Substitutions in a minibinder against a RusA family endodeoxyribonuclease

The target is a RusA family crossover junction endodeoxyribonuclease from Microbacteriaceae.

Target sequence: MTSITFRVDGVPVPQGSKKGFVVGKRAVLVDDNKDVLKPWRRKVAAASDIGHTFTGPVFVAAVFYMPRPLRPKFSLPGVKPDLDKLMRALGDGMTDGGLLADDSRIVSQFIHKRYASDSNPVGVRILVMEAGEES

Starting minibinder: MTLAERFRDPEVQALFFFELVMSALPSPRTRLSRRQKRHLLRFARQLMRRARGSDRRVLRAAYRLVAAR

Predicted complex (target, then binder):
Amino acid sequence: MTSITFRVDGVPVPQGSKKGFVVGKRAVLVDDNKDVLKPWRRKVAAASDIGHTFTGPVFVAAVFYMPRPLRPKFSLPGVKPDLDKLMRALGDGMTDGGLLADDSRIVSQFIHKRYASDSNPVGVRILVMEAGEES
Amino acid sequence: MTLAERFRDPEVQALFFFELVMSALPSPRTRLSRRQKRHLLRFARQLMRRARGSDRRVLRAAYRLVAAR
């Protein structure tokens, strides 16, 4: 049963929302965070490129360590970005890096947001393991 | 040591599992789904078979926190 753990340094970036503009008579949709999403996904892909690919079902656990604002609204980062969008970008990045054959292989997950600290700097810590057979 | 070997290092994985449990389960009321619990306990058991000394004690404590949820 193969299990791996790693971290990716940097501010986690969610899969982008679309932002609409009107140019002449045309509406145009543009990702409103593409300037930061592409570098983040490249970091995830590079960290995921370890010479091993999970081709079958996997369990993924992750903790996203978010930048702490000066005056946080809550003790936990119950603010944007949305956790599911962070996981979408992570899954896509791990697939881009070849760690997952496809993100549809994720059959179960255990994902969380926390504020970063000295011992857990801004980034994401990840576990990927074979899910195994139900028996 | 390759990145793949480093990412499977039992000491590194034990520290990660402890950090995951302490970061993700700060409240005793946090519930796990049956599937989440099964996978986390399976991972902890795999690590305990490979771990030595103080790492084994830490893993057993984290295992019990997961099992109680």

Nothing was measured in a lab: the structures are predictions, and each effect is judged from the computed interface.

The first step, Gln36Arg, is expected to hurt badly. In the starting design, Gln36 on the binder's third helix hydrogen bonds to the backbone of target Gln109 and rests against target Phe110. With arginine there, the binder cannot be placed reliably. A longer, charged side chain probably fits poorly where a neutral amide meets the strand backbone. The start remains the working design.

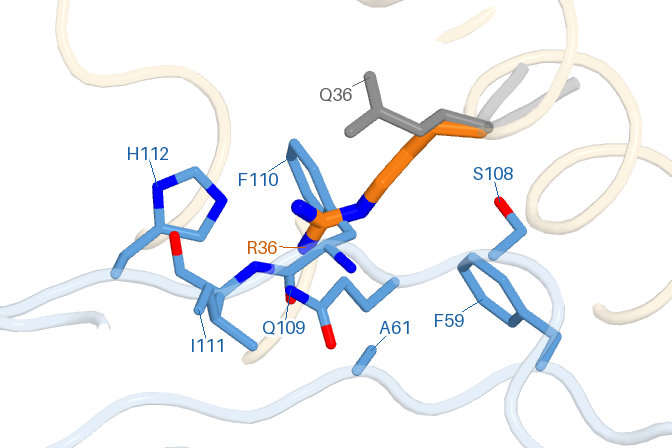
Gln36Arg beside target Gln109 and Phe110, with the old side chain gray, the new one orange and the target's residues blue. Here and below, any dashes link polar atoms that lie close in one sampled model; a bond that most other predictions lack is treated as absent in the text.

Phe16Leu + Phe43Ile also brings a large predicted loss. Phe16, on the binder's second helix, covers target Thr5 and Arg125 through Leu127, while Phe43, on the third, covers target Ser3, Leu127 and Met129. The variant has no convincing docked position. Both replacements stay hydrophobic, so the loss may reflect size or shape, though either substitution could be responsible.

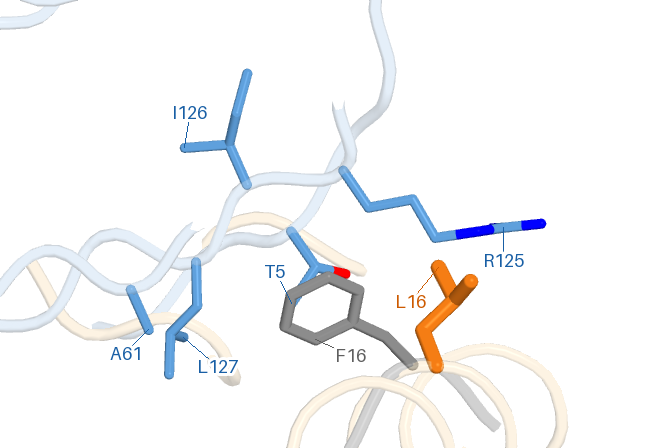
Phe16Leu near target Thr5, Arg125 and Leu127.

Leu3Pro + Phe16Asn gives a large predicted gain and becomes the working design. On the first helix, proline gives up the contact that Leu3 makes with target Ile50. Binder Asn16 hydrogen bonds to target Thr5, Arg125 and the Phe6 backbone, suggesting that a small amide suits this polar patch. Binder Phe17 takes over the packing against target Leu127 and binder Leu20 reaches target Val63, although binder Phe7 and Gln13 lose hydrogen bonds to the target's backbone. The asparagine is the tempting explanation, but the two substitutions are not separated.

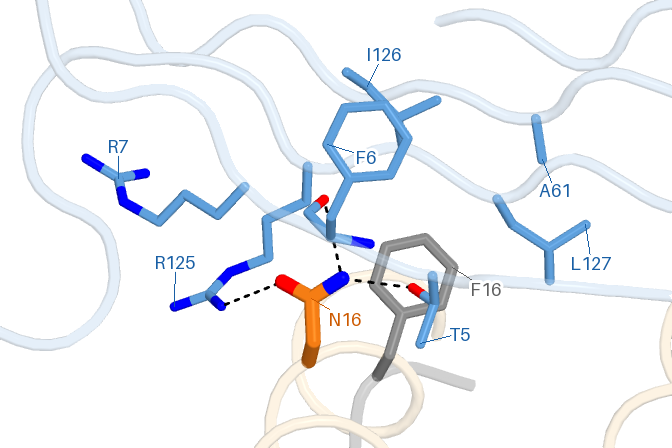
Phe16Asn among target Thr5, Phe6, Arg125 and Leu127.

The next step, Arg38Asn + Leu40Ile, is expected to hurt severely. Both sit on the third helix, where Arg38 only grazes the target's C-terminal tail but Leu40 lies against target Phe59 and Phe110. The binder docks differently, with neither new residue keeping a steady contact. Isoleucine branches close to the backbone and may fit that aromatic pair poorly, though the lost arginine could also matter.

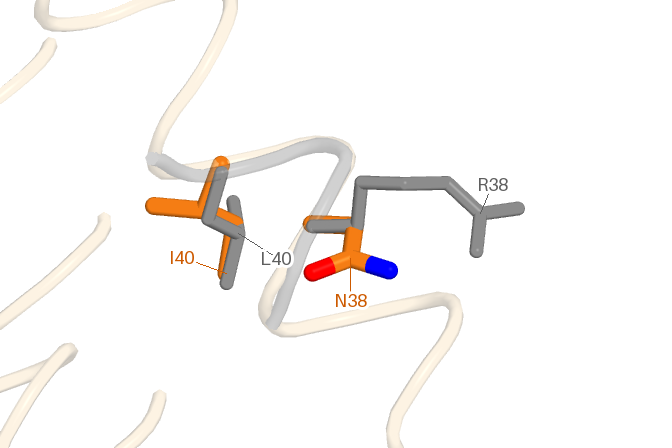
Arg38Asn + Leu40Ile on the binder.

With Ser23Leu + His39Asp, the predicted loss is again large. Binder Ser23, on the second helix, hydrogen bonds to target Tyr65 and, through its backbone, to Arg114. Leucine has no hydroxyl and instead meets target Ala61, Val63 and Arg125. Binder Asp39 keeps the histidine's contact with target Phe59, but trades target Ala131 for a hydrogen bond to Ser108. The binder shifts and its Asn16 loses hydrogen bonds to target Thr5 and Phe6, a cost the new contacts apparently do not repay.

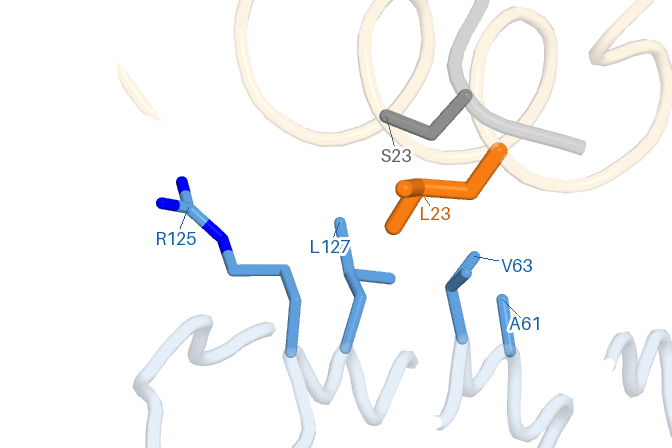
Ser23Leu with target Ala61, Val63, Arg125 and Leu127.

Phe7Ala is expected to help, and it joins the working design. On the first helix, Phe7 touches target Ile4, Phe6 and Ile50, and alanine still reaches both isoleucines. Binder Gln13 gains hydrogen bonds to target Thr5 and binder Ser23 to target Asn120, while binder Asn16 loses those to target Thr5 and Phe6. The ring seems unnecessary, and removing it may let the binder settle more comfortably along the strand.

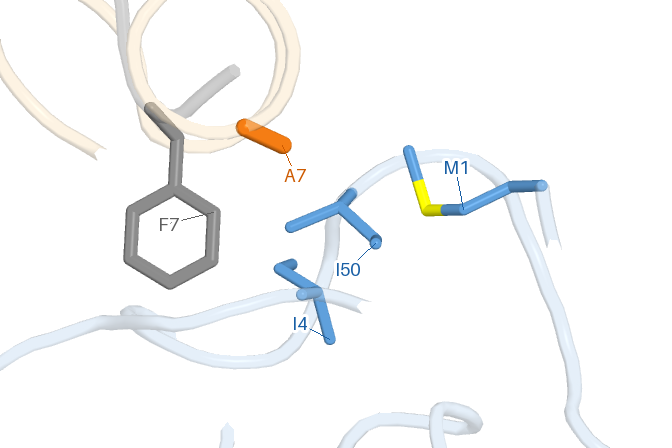
Phe7Ala near target Met1, Ile4 and Ile50.

A large predicted loss follows from Phe43Pro + Gln46Leu. Binder Phe43 spans target Ser3 through Thr5 as well as Leu127 and Met129, and Gln46, a turn further along the helix, hydrogen bonds to target Ser3. Both positions disengage as the binder adopts another orientation. Proline removes the ring and tends to disrupt a helix from within, making it the likelier culprit, but leucine also forfeits the polar contact.

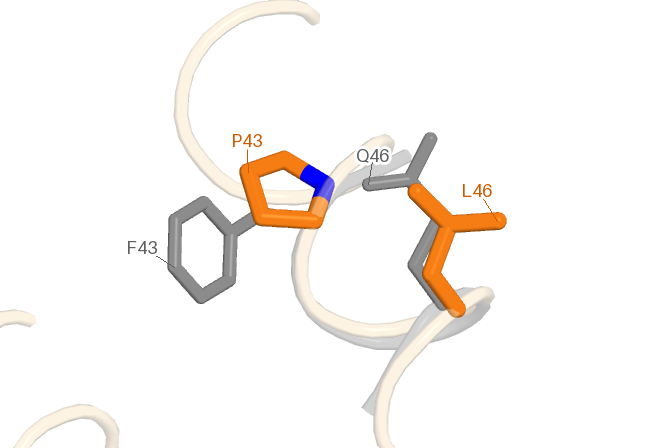
Phe43Pro + Gln46Leu on the binder.

Arg35Leu + Arg50Asn leaves the prediction essentially unchanged and is not carried forward. On the third helix, Arg35 by now only brushes target Val107 and Ser108, and leucine does no more than brush Ser108. Binder position 50 has no lasting contact in either form. Neither charge appears to do much for this interface.

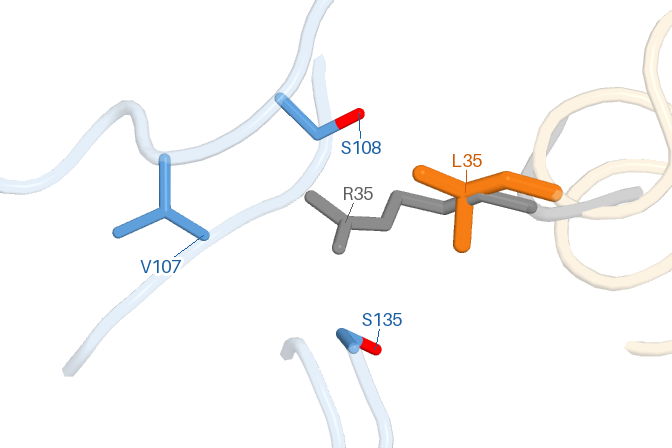
Arg35Leu near target Val107, Ser108 and Ser135.

Ala7Leu + Asn16Arg is expected to hurt a great deal. Binder Ala7 sits against target Ile4 and Ile50, while binder Asn16 lies on target Thr5 and Phe6 and hydrogen bonds to Arg125. The variant docks another way, with neither replacement engaged. Crowding at position 7 is a weak explanation, since phenylalanine fits there in earlier designs. A long, positive side chain beside target Arg125 is more suspect, although it is not tested alone.

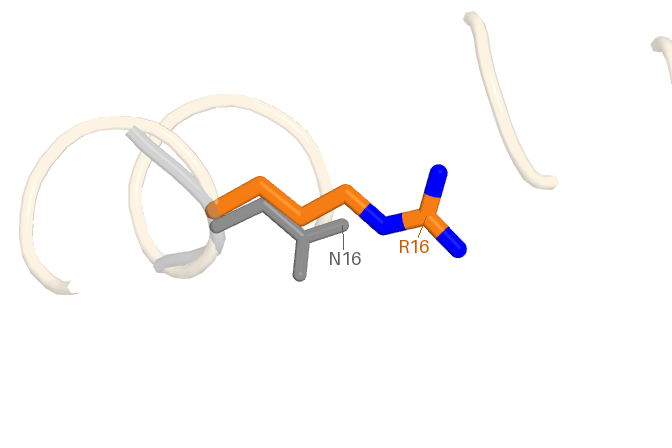
Asn16Arg on the binder.

Glu19Gly + Leu40Phe produces a large predicted loss. Glu19, on the binder's second helix, hydrogen bonds to target Asn120 and leans on Arg125, while binder Leu40 occupies the surface formed by target Phe59 and Phe110. No dependable complex emerges for the variant. Glycine may loosen the helix, phenylalanine may be too bulky for the leucine's place, or both.

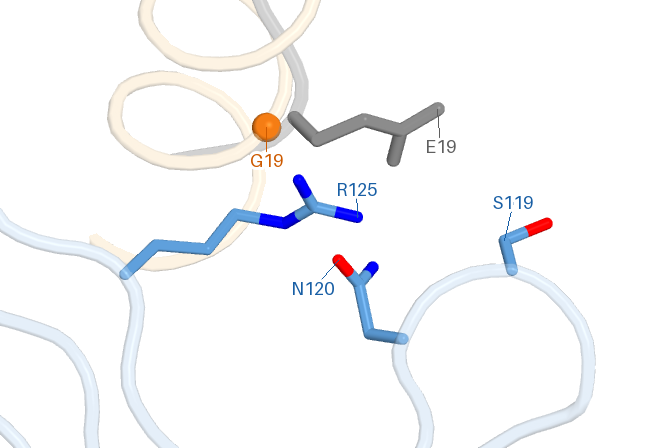
Glu19Gly beside target Ser119, Asn120 and Arg125.

On its own, Leu32Ala is expected to hurt sharply. Leu32 lies in the loop before the binder's third helix and contacts target Phe110, and shortening it leaves the binder's placement uncertain. Such a contact is easy to overlook, but this leucine probably completes a hydrophobic cluster with binder Ala24 and Leu40 around the target's ring. It may also hold the loop in shape.

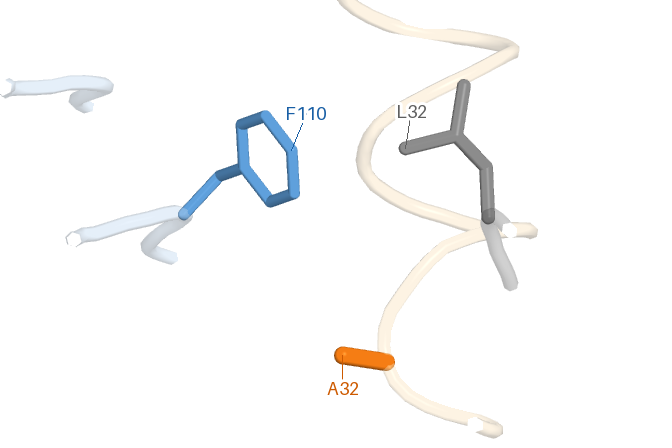
Leu32Ala next to target Phe110.

For Glu19Tyr + Phe43Arg, the result is a large predicted loss. The step replaces both the glutamate that bonds to target Asn120 and the ring that covers target Leu127 and Met129. The resulting model is too uncertain to show new contacts. Burying a charge against those nonpolar side chains should be costly, though the tyrosine may contribute.

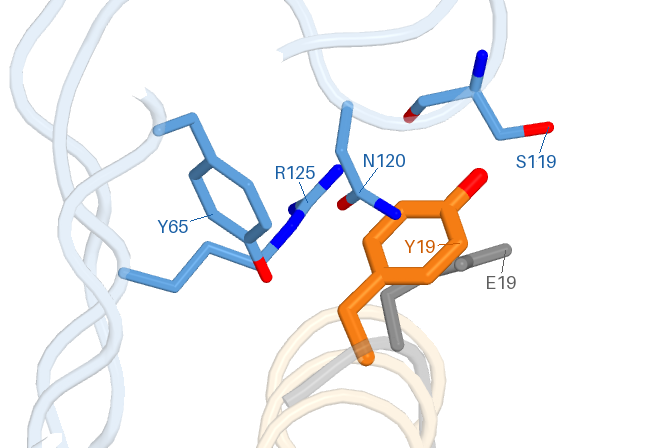
Glu19Tyr near target Tyr65, Ser119, Asn120 and Arg125.

Glu19Phe + Gln46Arg is predicted to make little difference, so the working design stays. Binder Phe19 gives up the hydrogen bond to target Asn120 and lies against Ser119 and Arg125. Binder Arg46 bonds to target Thr2 instead of Ser3, and hydrogen bonding to target Thr5 passes from binder Gln13 to Asn16. Since an aromatic residue is tolerated at position 19 here, suspicion for the previous step falls more heavily on Phe43Arg.

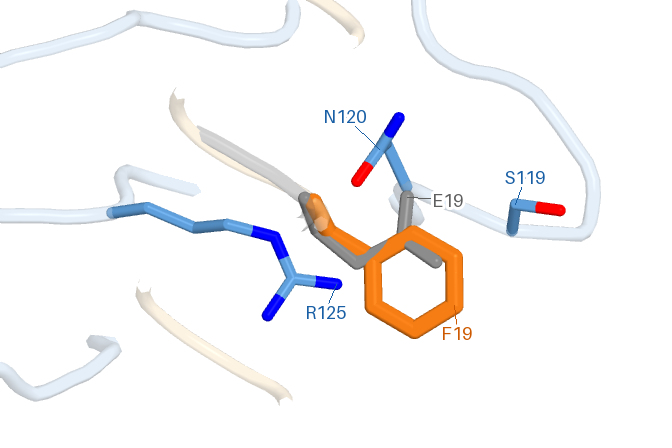
Glu19Phe with target Ser119, Asn120 and Arg125.

Arg42Thr also comes out neutral in the prediction and is set aside. Arg42, on the binder's third helix, touches target Met129 and hydrogen bonds to the backbone of Glu130. Threonine retains only the methionine contact, which binder His39 now shares. The arginine's hydrogen bond appears dispensable.

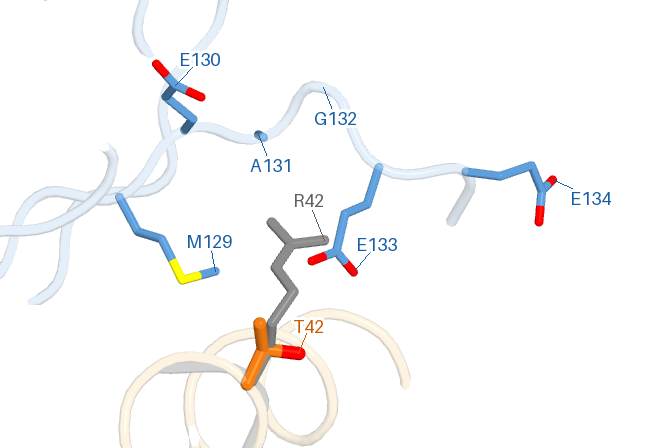
Arg42Thr alongside target Met129 through Glu134.

Arg42Trp + Leu47Ser yields neither a predicted gain nor a loss and is not kept. Tryptophan rests on target Met129, again without the bond to Glu130, and binder position 47 makes no steady target contact as leucine or serine. With such different side chains all reaching the methionine, position 42 looks like a roomy edge of the interface.

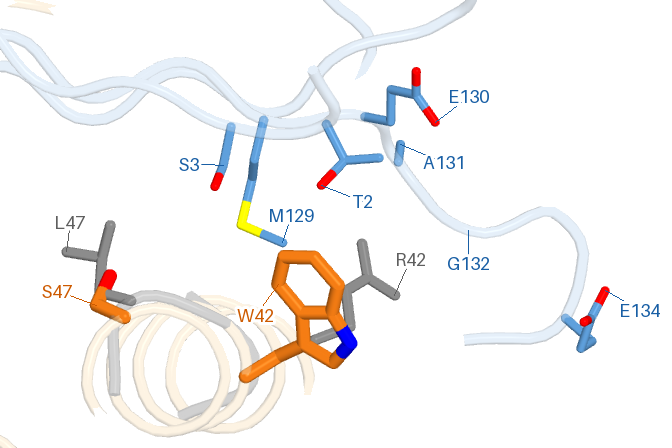
Arg42Trp + Leu47Ser with target Ser3, Met129 and Glu130.

Gln36Ser + Phe43Leu is expected to hurt greatly. Binder Gln36 lies on target Phe110, and binder Phe43 bridges the target strands carrying Thr5 and Leu127. Neither smaller residue holds a contact, and the binder takes up a different position. The blame cannot be divided, but the result agrees with earlier steps in suggesting that these sites need a particular reach and shape.

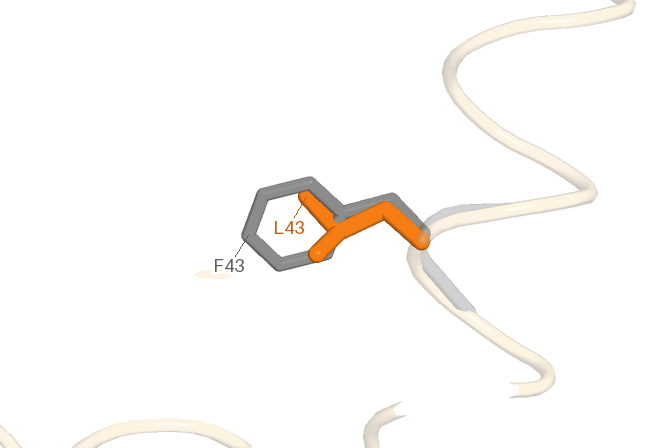
Phe43Leu on the binder.

The single substitution Phe17Asn causes a large predicted loss. Phe17, on the binder's second helix, covers target Leu127, and with asparagine there no well-defined complex is predicted. A small amide presumably cannot replace that hydrophobic packing. The same exchange at neighboring position 16 is part of a gain, but there the amide has hydrogen bonding partners.

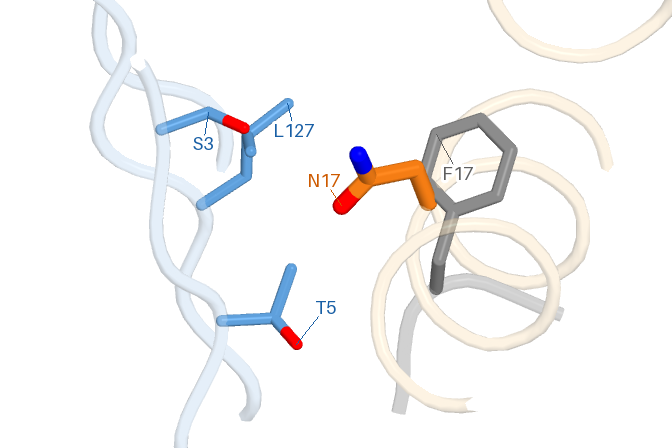
Phe17Asn near target Ser3, Thr5 and Leu127.

Pro26Gly + Arg35Ala is expected to help, and both substitutions enter the working design. Binder Pro26, at the end of the second helix, only skims target Arg114, as binder Arg35 does target Val107 and Ser108. Neither replacement has a steady contact, so local contacts do not explain the gain. The binder may seat itself better: its Leu20 adds target Ala62 and Leu127 and its Asn16 regains a hydrogen bond to target Thr5, although its Gln13 and Ser23 lose some contacts.

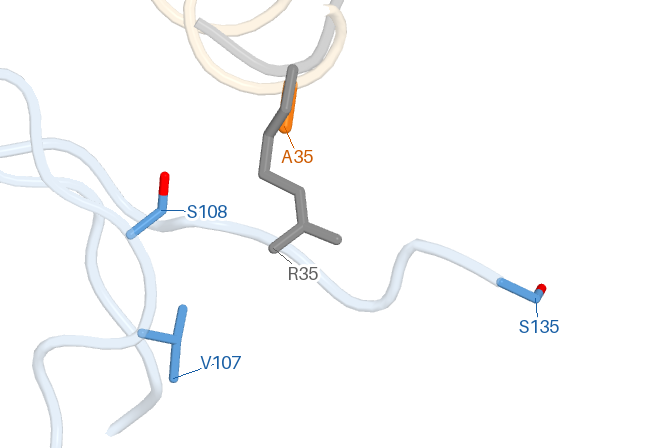
Arg35Ala near target Val107, Ser108 and Ser135.

Leu15Glu + Leu40Trp gives a predicted loss. Position 15, on the binder's second helix, is in only glancing contact with target Arg125 either way. Tryptophan leaves the leucine's place on target Phe59 and Phe110 for Ala61, Leu127 and Met129. Binder Leu20 loses target Ala61, and binder Gln13 and Asn16 lose hydrogen bonds to target Thr5. The large ring probably intrudes on its neighbors' packing, though the glutamate's share is unknown.

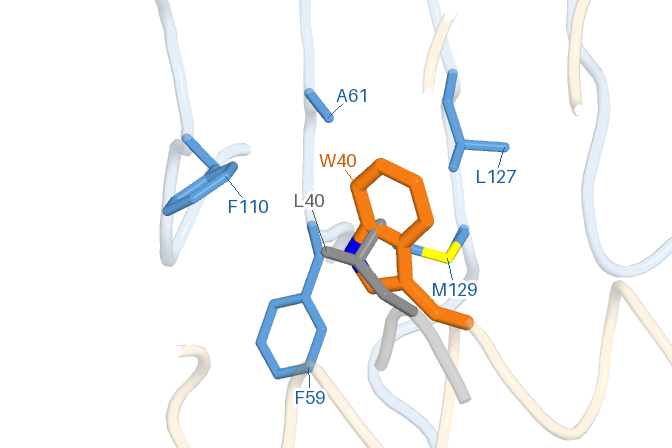
Leu40Trp among target Phe59, Ala61, Phe110, Leu127 and Met129.

The best design of the series carries Leu3Pro + Phe7Ala + Phe16Asn + Pro26Gly + Arg35Ala. It shows a large predicted gain over the start, and its interface is modelled with confidence.

Final sequence: MTPAERARDPEVQALNFFELVMSALGSPRTRLSRAQKRHLLRFARQLMRRARGSDRRVLRAAYRLVAAR

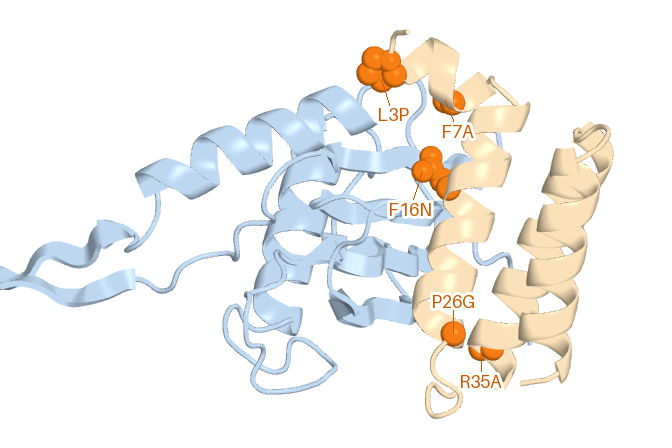
The whole final complex, with the target pale blue, the binder pale orange and the side chains that differ from the start as orange spheres.

For this target, the predictions favor closely fitted hydrophobic side chains laid across its strands. Binder Phe17, Leu20 and Phe43 gather around target Leu127, while binder Leu32 and Leu40 meet target Phe110, with Leu40 also covering Phe59. Neutral polar groups suit the borders: binder Gln13 and Asn16 at target Thr5, binder Ser23 at target Tyr65, and binder Gln36 at the backbone of target Gln109. Single substitutions make the case for Phe17, Leu32 and Gln36, whereas the others rest on paired changes or on contacts alone.

The predictions also favor alanine over phenylalanine at binder position 7, and glycine at 26 together with alanine at 35. They allow variety at 42 and some at 19 and 46. What they disfavor is shortening Leu32, putting a small polar residue at 17 or placing arginine at 36. Replacing Leu40 or Phe43 is also best avoided, since every step that does so is expected to hurt, even when the new side chain is hydrophobic.